The target is quinol monooxygenase YgiN from Cytophagales: MKTVKVTYKVSSNFAVQNMDNIKAFIEDIKKMNDPAIRYVSYLGSDKQTFTHIASFENDEAQKRFLSLPSFKSFQVKRDESGLEIGQDIDELSLVAATYKLFD

The starting binder is a nanobody, numbered sequentially along its chain: QVQLVESGGGLVQAGGSLRLSCAASGRTSSIKGMGWFRQAQGKEREFVATITLRDGNTYYTNSVKGRFTISRDDATNTVYLQMNSLKPEDTAIYYCAASKVRDLWLLSLDDEYQYWGQGTQVTVSS

The predicted pose of the binder on its target:
Amino acid sequence: MKTVKVTYKVSSNFAVQNMDNIKAFIEDIKKMNDPAIRYVSYLGSDKQTFTHIASFENDEAQKRFLSLPSFKSFQVKRDESGLEIGQDIDELSLVAATYKLFD
Amino acid sequence: QVQLVESGGGLVQAGGSLRLSCAASGRTSSIKGMGWFRQAQGKEREFVATITLRDGNTYYTNSVKGRFTISRDDATNTVYLQMNSLKPEDTAIYYCAASKVRDLWLLSLDDEYQYWGQGTQVTVSS
């Protein structure tokens, strides 16, 4: 199991477009119906900072997700928008949870 | 066509330091990211660290975070891996790699890299 936290800050004029792009690839994850992928995206109180938390049961699940065309498109558009703060990627270790991430 | 040459490997005692270098030559204008991978004997190659060349953003595997620092000298097309507080489990062949991909998360995946160096051995004695 692998959990990744990604944080970045977009320009204020790109935030709405970034949310729409996120919703698009989240719909594609839902269509995959893949129980080995858990993904959530949050918008910070500044309305510009995004935090994504993704968990994968194994490396194959992560590779399937990273290969999604809509996710790759989202990444290109986000990066071309001119980030105010670049990506920070942190691999997290699970300490505890009130629910099972994977069965 | 890009050529990568690693240097700086060797034998060091646990707790010691080494600095690896990777010099890139050839048609380097298309390269957007560079990274380090390692392979211990009998194990699969694993991601160590990566840097995006435009923005200087970095990403590290957990086992090296806080001990290793990846950096670039833009003037010389050289990428470095400063390895501090070395442990016996850091013993491996270290490979430099270069990618046309800019995305920091994708640069943790070895199949996103098109160019690879020959590798340099790092051995950490206990």
């Amino acid at each position: 199991m692998k959990t990744v936290k990604v944080t970045y800050k977009v320009s204020s004029n790109f935030a709405v477009q970034n949310m729409d792009n996120i919703k698009a690839f989240i719909e594609d994850i839902k269509k995959m119906n893949d129980p080995a992928i858990r993904y959530v995206s949050y918008l910070g109180s500044d309305k510009q900072t995004f935090t994504h938390i993704a968990s994968f049961e194994n490396d194959e699940a992560q590779k399937r997700f990273l290969s999604l065309p809509s996710f790759k498109s989202f990444q290109v558009k986000r990066d071309e928008s001119g980030l105010e703060i670049g990506q920070d990627i942190d691999e997290l270790s699970l300490v505890a949870a009130t629910y099972k991430l994977f069965d | 066509q890009v050529q990568l040459v690693e240097s700086g490997g060797g034998l060091v005692q646990a707790g010691g330091s080494l600095r690896l270098s990777c010099a890139a030559s050839g048609r380097t204008s298309s390269i957007k990211g560079m990274g380090w991978f390692r392979q211990a004997q009998g194990k699969e190659r694993e991601f160590v660290a990566t840097i995006t060349l435009r923005d200087g953003n970095t990403y590290y595997t957990n086992s090296v975070k806080g001990r290793f620092t990846i950096s670039r000298d833009d003037a010389t097309n050289t990428v470095y891996l400063q390895m501090n507080s070395l442990k016996p489990e850091d013993t491996a062949i270290y490979y430099c790699a270069a990618s046309k991909v800019r995305d920091l998360w994708l640069l943790s995946l070895d199949d996103e890299y098109q160019y690879w160096g020959q590798g340099t051995q790092v051995t950490v004695s206990s």

All structures and binding outcomes here are computed predictions, and none has been measured.

## Round 1: positions 54 and 105

The binder's Arg54 (CDR2) changes to Lys, and its Trp105 (CDR3) to Leu. Arg54 only grazes target Asp79, while Trp105 nestles among target Val4, Val6, Tyr39, Phe56, Phe65, Leu66, Phe71 and Ile89.

The variant ranks far below the starting design, which remains the parent sequence. No reliable binding pose emerges. Leu probably cannot fill this hydrophobic pocket as the broad Trp ring does, although the two mutations are not tested separately.

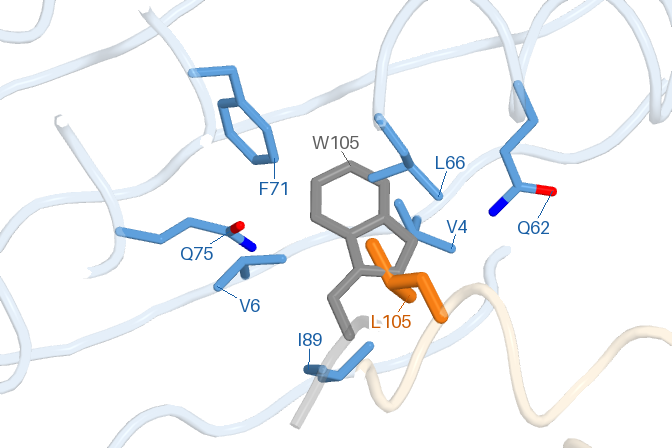
Trp105 to Leu near Val4, Val6, Leu66, Phe71 and Ile89, with the old side chain gray, the new one orange and target residues blue. In every panel, a dashed line is a polar contact in that particular model; only those that persist from model to model count as bonds in the text.

## Round 2: position 59

Tyr59, in CDR2, mutates to Trp. The tyrosine rests against Ile89, on a strand of the target.

Predicted affinity is much lower, and the binder cannot be placed with confidence. Trp could also cover a hydrophobic side chain, so the contacts do not explain the drop.

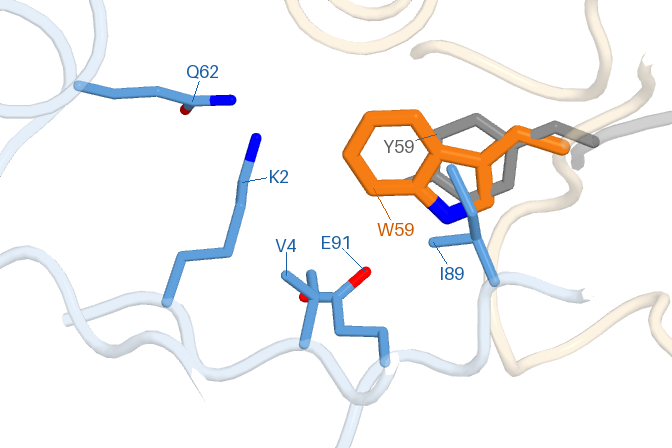
Tyr59 to Trp, beside target Val4, Ile89 and Glu91.

## Round 3: position 104

Leu104 to Asn alters another binder residue that touches target Ile89, this time in CDR3.

This design ranks far lower and has no dependable pose. Asn is close to Leu in size but polar, so it probably makes a poor partner for the hydrocarbon side chain of Ile89.

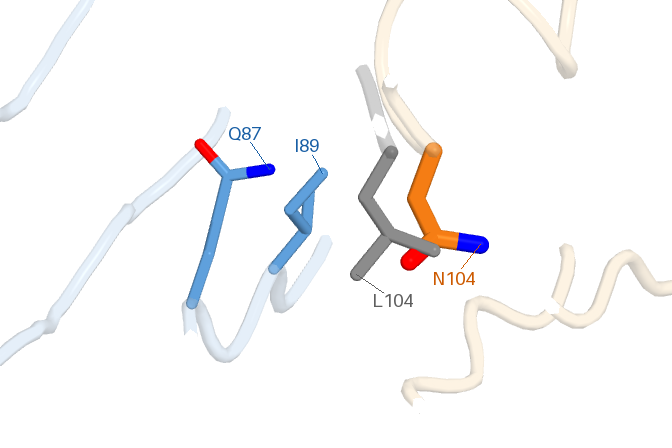
Leu104 to Asn, with target Gln87 and Ile89.

## Round 4: positions 104 and 105

Leu104 to Trp is paired with Trp105 to Phe. In the parent sequence, Leu104 meets target Ile89 and Trp105 occupies the hydrophobic pocket.

Predicted affinity falls steeply, leaving the pose uncertain. Both positions stay hydrophobic, which suggests that shape matters too: the larger residue at 104 may crowd the interface, or the smaller one at 105 may leave a gap.

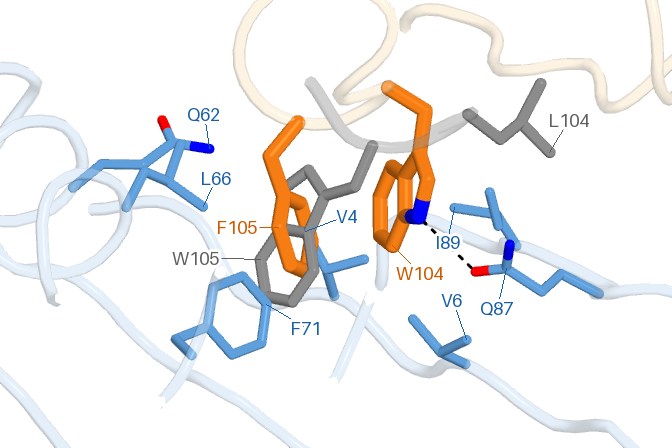
Leu104 to Trp and Trp105 to Phe, near target Val4, Leu66, Phe71, Gln87 and Ile89.

## Round 5: position 59

Tyr59 to Val replaces the ring lying against target Ile89 with a short, branched side chain.

The result ranks far below the parent sequence, with no trustworthy pose. Val may be too short to cover Ile89.

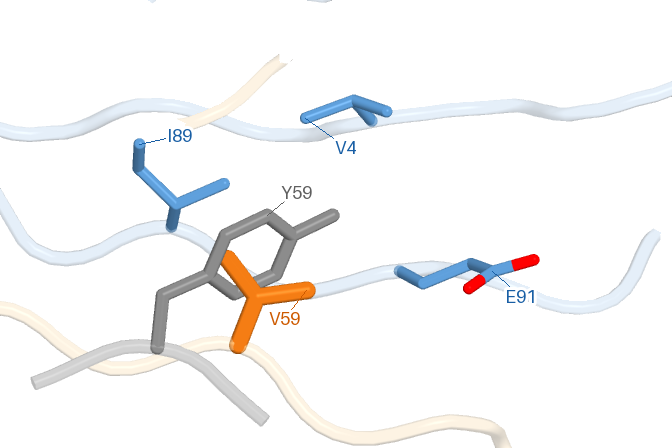
Tyr59 to Val, shown with target Val4, Ile89 and Glu91.

## Round 6: position 109

Leu109, in CDR3, changes to Gln. The leucine touches Leu66 on a target helix.

The variant ranks higher and becomes the parent sequence. Gln109 keeps the Leu66 contact and adds a hydrogen bond to target Lys63. The likely advantage is that Gln suits a mixed surface, with methylene groups for the hydrophobic neighbor and an amide for the charged one.

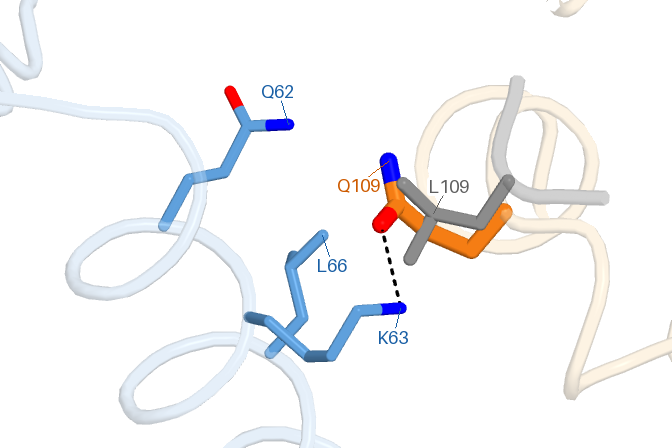
Leu109 to Gln, beside target Gln62, Lys63 and Leu66.

## Round 7: positions 102 and 103

CDR3 takes two mutations, Arg102 to Tyr and Asp103 to Tyr. Arg102 only brushes target Asp79. Asp103 forms a salt bridge with target Arg78 and hydrogen bonds to Gln75 and Gln87, although it also lies near the like charge of Asp79.

Predicted affinity is far lower, and no convincing pose is found. Losing the polar network around Asp103 is the likelier cause, since a bulky, neutral Tyr cannot stand in for its carboxylate.

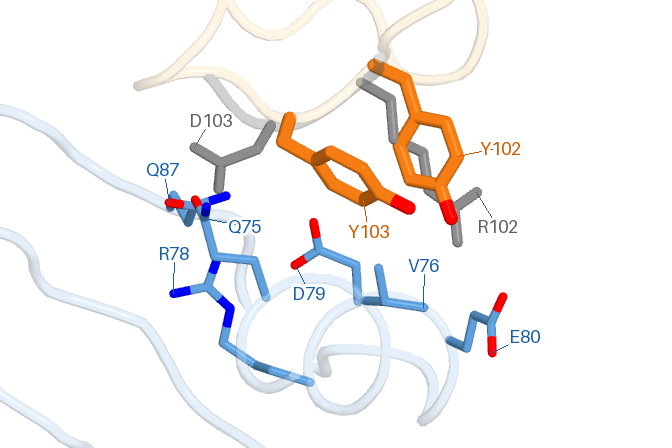
Arg102 to Tyr and Asp103 to Tyr, near target Gln75, Arg78, Asp79 and Gln87.

## Round 8: positions 101 and 109

Val101 to Ile accompanies Gln109 to Leu, a return to the starting residue. Val101, in CDR3, has no lasting contact with the target, while Gln109 touches target Leu66 and hydrogen bonds to Lys63.

The pair ranks much lower. Ile101 also stays clear of the target, and Leu109 touches Lys63 and Leu66 without the hydrogen bond. Elsewhere, binder Asp103 loses its bond to Gln87, and both it and Leu106 stop resting against Gln75. The reversal plausibly contributes, as round 6 suggests, but Ile101 may also disturb the loop.

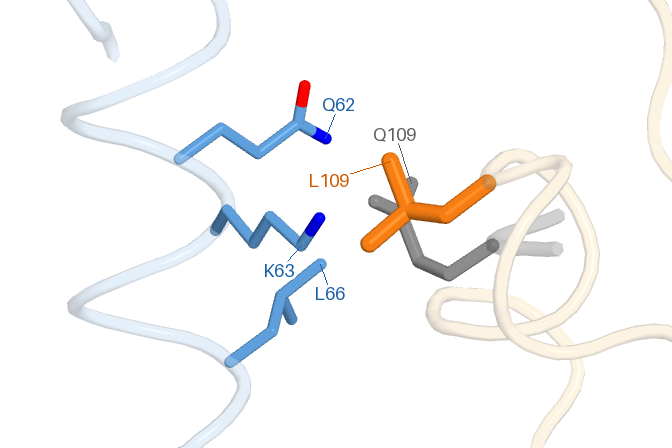
Gln109 to Leu, with target Gln62, Lys63 and Leu66.

## Round 9: position 111

Asp111 to His changes a CDR3 residue that forms a salt bridge with target Lys63.

Predicted affinity is essentially unchanged, and the parent sequence is kept. His111 lies against Lys63 without the charge pairing. Either the new contact compensates, or this salt bridge contributes little, as is common where water competes for the charges.

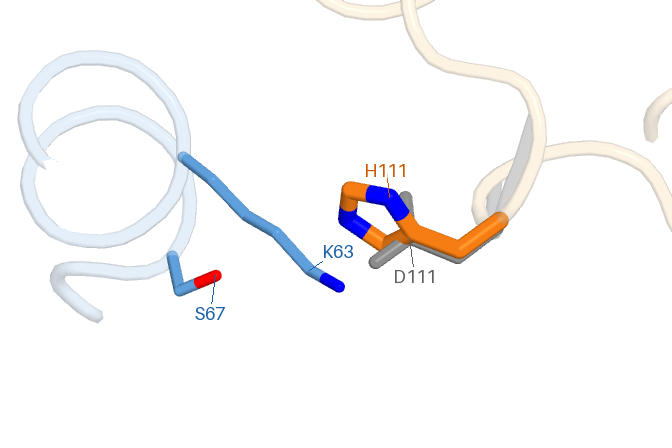
Asp111 to His, next to target Lys63 and Ser67.

## Round 10: positions 105 and 106

Trp105 to Phe comes with Leu106 to Tyr. Trp105 fills the pocket, and neighboring Leu106 touches target Leu66, Lys72 and Gln75.

The design ranks far lower. Phe105 stays in the pocket and reaches Ile89, but loses target Val6 and Tyr39. Tyr106 hydrogen bonds to the Leu66 backbone and trades Gln75 for Phe71. Binder Asp103 loses its bond to Gln87, and binder Glu112 its salt bridge with Lys72. An underfilled pocket, a loop shifted by Tyr106, or both could be responsible.

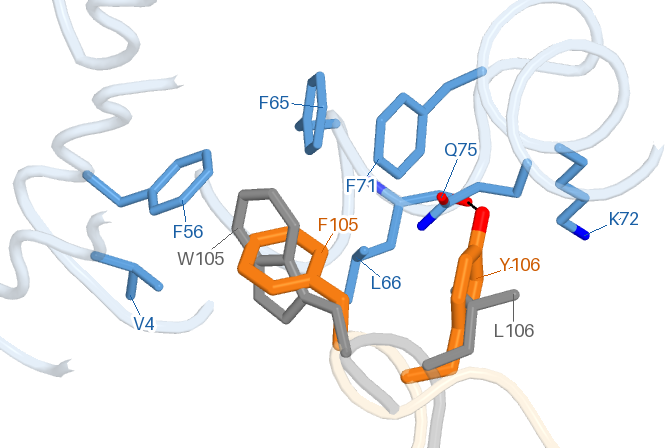
Trp105 to Phe and Leu106 to Tyr, among target Val4, Phe56, Leu66, Phe71, Lys72 and Gln75.

## Round 11: position 59

Tyr59 to Phe removes the hydroxyl from the ring that rests on target Ile89.

The variant ranks about level with the parent sequence and is not adopted. Phe59 keeps the Ile89 contact, suggesting that the ring does the work and the hydroxyl is dispensable.

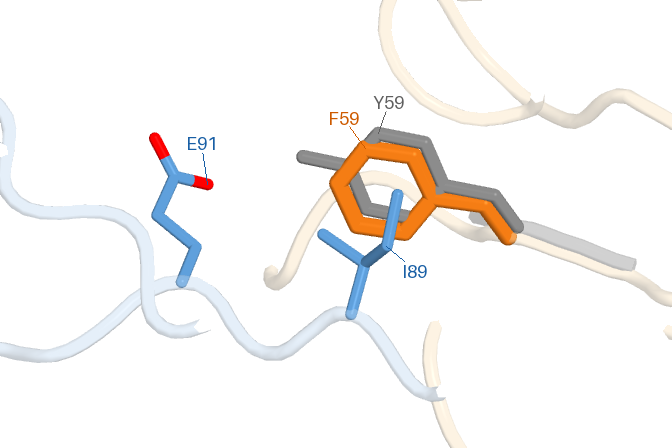
Tyr59 to Phe, beside target Ile89 and Glu91.

## Round 12: positions 110 and 112

Asp110 to Asn and Glu112 to Met remove two negative charges from CDR3. Asp110 has only marginal contact with target Lys63, whereas Glu112 forms a salt bridge with Lys72.

Predicted affinity is lower. Neither new residue holds a contact with the target. The lost salt bridge is the likeliest cause, though weaker overall attraction to these lysines may also matter.

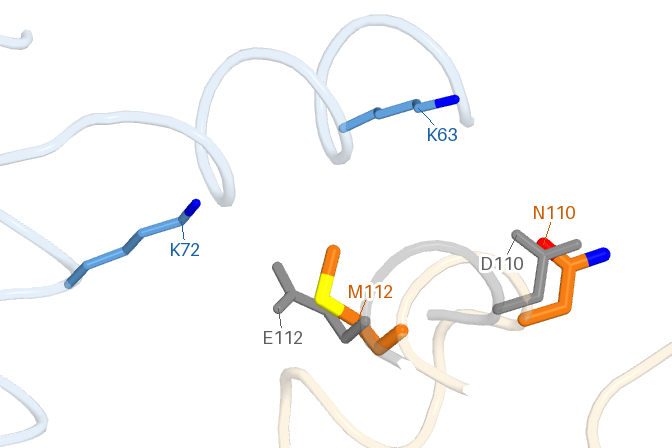
Asp110 to Asn and Glu112 to Met, with target Lys63 and Lys72.

## Round 13: positions 103 and 106

Asp103 changes to Ile, and Leu106 to Ala. Asp103 bonds with target Gln75, Arg78 and Gln87, while Leu106 lies against Leu66, Lys72 and Gln75.

This combination ranks far lower. Ile103 touches target Gln75 and Val76 but makes none of the polar bonds, and Ala106 falls out of contact. Both losses probably count, and a new backbone hydrogen bond between binder Asn62 and target Glu91 does not make up for them.

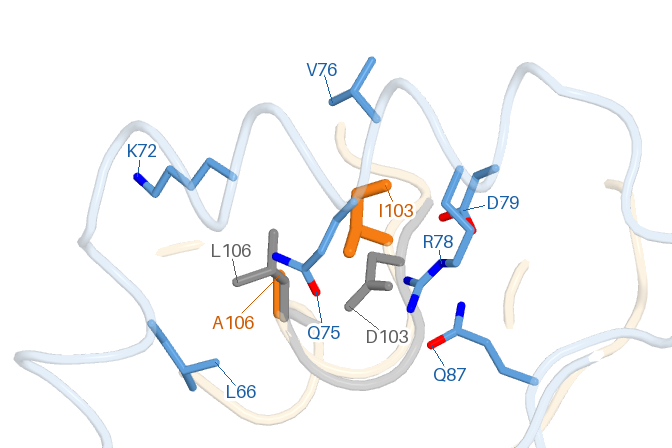
Asp103 to Ile and Leu106 to Ala, near target Leu66, Gln75, Val76, Arg78 and Gln87.

## Round 14: positions 59 and 102

Tyr59 to Trp is combined with Arg102 to Tyr. Tyr59 covers target Ile89, and Arg102 is just within reach of Asp79.

Predicted affinity is higher, and both mutations enter the parent sequence. Trp59 keeps the Ile89 contact, and Tyr102 settles against Asp79. Binder Arg54 and Asn57 gain hydrogen bonds to the backbones of target Asp79 and Gln87 respectively, while binder Asn62 stops leaning on Glu91.

The binder may be sitting more snugly, but neither mutation can take the credit alone. Trp59 ranked far lower in round 2, so its effect seems to depend on the surrounding sequence, which now includes Tyr102 and Gln109. The result also supports suspecting position 103 in round 7.

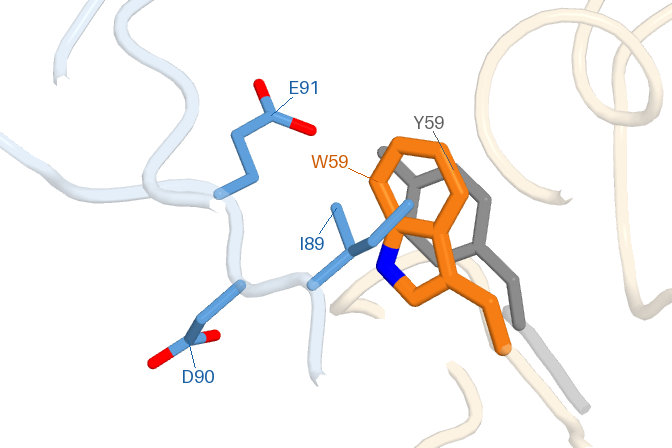
Tyr59 to Trp, with target Ile89, Asp90 and Glu91.

## Round 15: positions 57 and 106

Asn57 to Leu, in CDR2, is paired with Leu106 to Gln. Asn57 hydrogen bonds to the backbone of target Gln87, and Leu106 touches Leu66, Lys72 and Gln75.

The variant ranks higher and takes over as the parent sequence. Leu57 lies against Gly86 and Gln87 in a target loop. Gln106 still touches Leu66 and Gln75, and now hydrogen bonds to the Leu66 backbone and to Gln75. Binder Glu112 gains a salt bridge with Lys63, while hydrogen bonds from Gln109 to Lys63 and from the Leu104 backbone to Gln87 disappear.

Gln again seems to suit a partly polar surface, though the gain could equally come from Leu57 covering the loop.

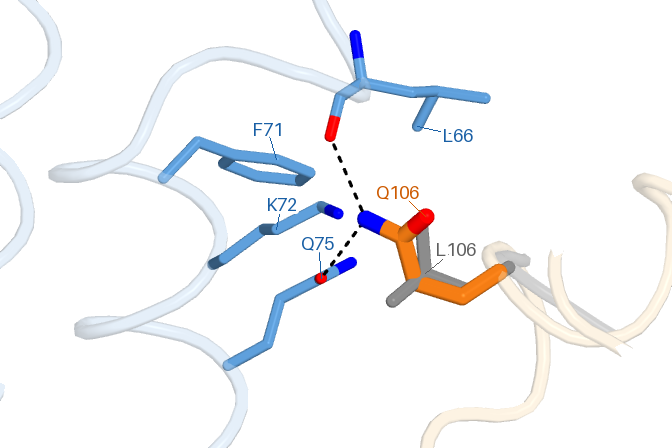
Leu106 to Gln, among target Leu66, Phe71, Lys72 and Gln75.

## Round 16: positions 102 and 105

The mutations are Tyr102 to Met and Trp105 to Ile. Tyr102 rests on target Asp79, and Trp105 sits in the hydrophobic pocket.

Predicted affinity drops sharply. Met102 keeps the Asp79 contact, but Ile105 reaches only Val6, Leu66 and Ile89, losing Val4, Phe56, Phe65 and Phe71. Binder Leu57 and Leu104 also let go of Gln87, and Glu112 of Lys63. The poorly filled pocket is the most plausible cause.

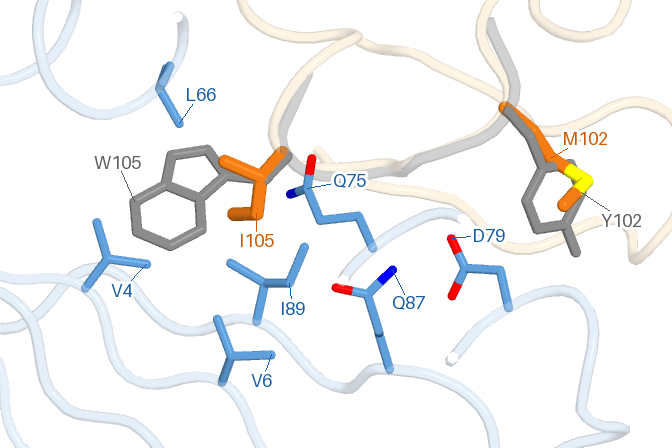
Tyr102 to Met and Trp105 to Ile, near target Val4, Val6, Leu66, Asp79 and Ile89.

## Round 17: positions 102 and 104

Tyr102 to Trp joins Leu104 to Ile. Tyr102 contacts target Asp79, while Leu104 touches Gln87 and Ile89.

The design ranks lower. Trp102 stays on Asp79, but Ile104 retains only Ile89. Binder Arg54 and Asn62 lose their hydrogen bonds to the target backbone, and Leu57 leaves Gly86. Trp105 picks up target Ala54, and Asp111 presses against Lys63. Either the different branching of Ile or the larger ring at 102 could be nudging the binder out of position.

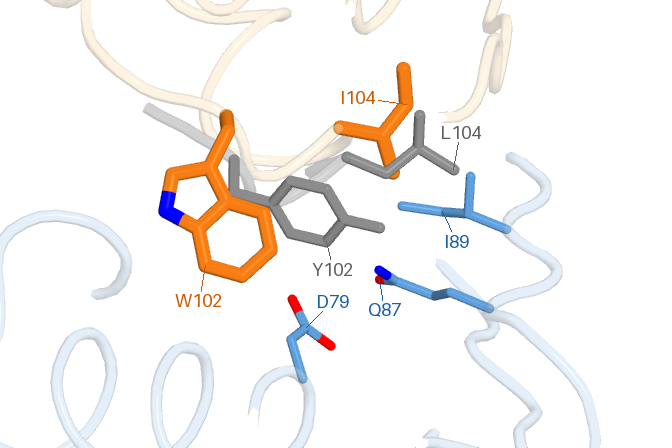
Tyr102 to Trp and Leu104 to Ile, with target Asp79, Gln87 and Ile89.

## Round 18: position 104

Leu104 to Phe puts a ring where the leucine meets target Gln87 and Ile89.

Predicted affinity is far lower, and the binder has no reliable placement. Since Phe is also hydrophobic, its size or flat shape probably fits this spot poorly.

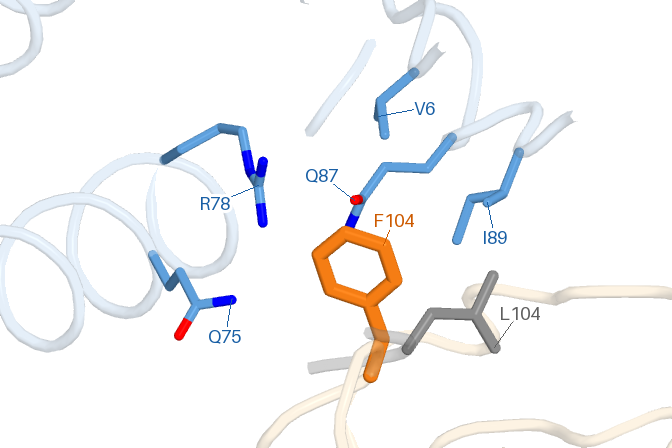
Leu104 to Phe, near target Val6, Gln75, Arg78, Gln87 and Ile89.

## Round 19: positions 104 and 105

Leu104 to Tyr is made together with Trp105 to Asp. Leu104 lies against target Gln87 and Ile89, and Trp105 fills the adjacent pocket.

The variant ranks far below the parent sequence, without a credible pose. Either mutation could be enough: Tyr resembles the Phe of round 18, and burying a charged Asp among hydrophobic side chains is usually costly.

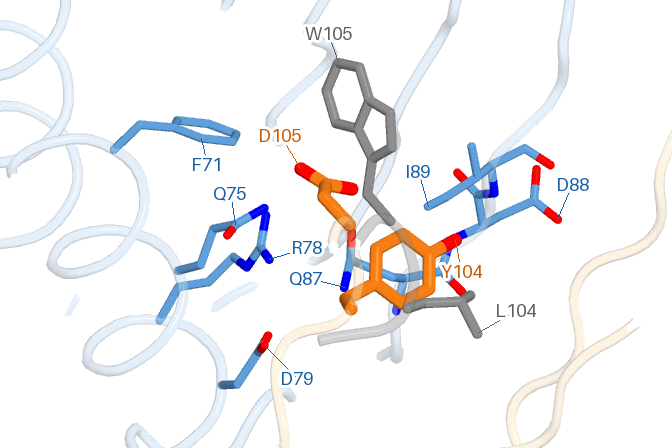
Leu104 to Tyr and Trp105 to Asp, laid onto the parent sequence's pose near target Phe71, Gln75, Arg78, Gln87 and Ile89.

## What the predictions favor

The best design comes from round 15 and carries Asn57 to Leu, Tyr59 to Trp, Arg102 to Tyr, Leu106 to Gln and Leu109 to Gln. It ranks far above the starting design, and its interface is predicted with confidence.

Its sequence is: QVQLVESGGGLVQAGGSLRLSCAASGRTSSIKGMGWFRQAQGKEREFVATITLRDGLTWYTNSVKGRFTISRDDATNTVYLQMNSLKPEDTAIYYCAASKVYDLWQLSQDDEYQYWGQGTQVTVSS

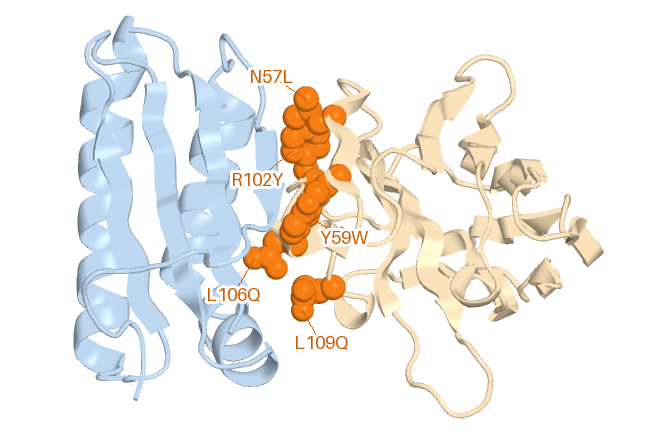
The final complex, with the target pale blue, the binder pale orange and the side chains that differ from the start as orange spheres.

The predictions favor a hydrophobic center built on CDR3. Binder Trp105 fills the pocket formed by target Val4, Val6, Phe56, Phe65, Leu66, Phe71 and Ile89. Every variant replacing it ranks far lower, although each also carries a second mutation. Beside it, position 104 favors Leu against target Gln87 and Ile89.

Around that center, the favored side chains match a more polar surface. Binder Asp103 pairs with target Arg78, Gln75 and Gln87, and Glu112 with Lys63 and Lys72, whereas the charge at 111 appears dispensable. Gln at 106 and 109 suits the area around target Leu66, and Tyr102 covers Asp79, though of these three only Gln109 is tested alone.

In CDR2, position 59 favors an aromatic ring against target Ile89. Tyr and Phe are comparable, while Trp depends on its context. The best design also places Leu57 against the target's Gly86 and Gln87, and its framework residues Asn62 and Lys65 keep their bonds to target Glu91 and Asp90.

The changes to avoid, on these predictions, are a smaller or charged residue at 105, a polar or aromatic one at 104, a short side chain at 59, and loss of the acidic residues at 103 and 112.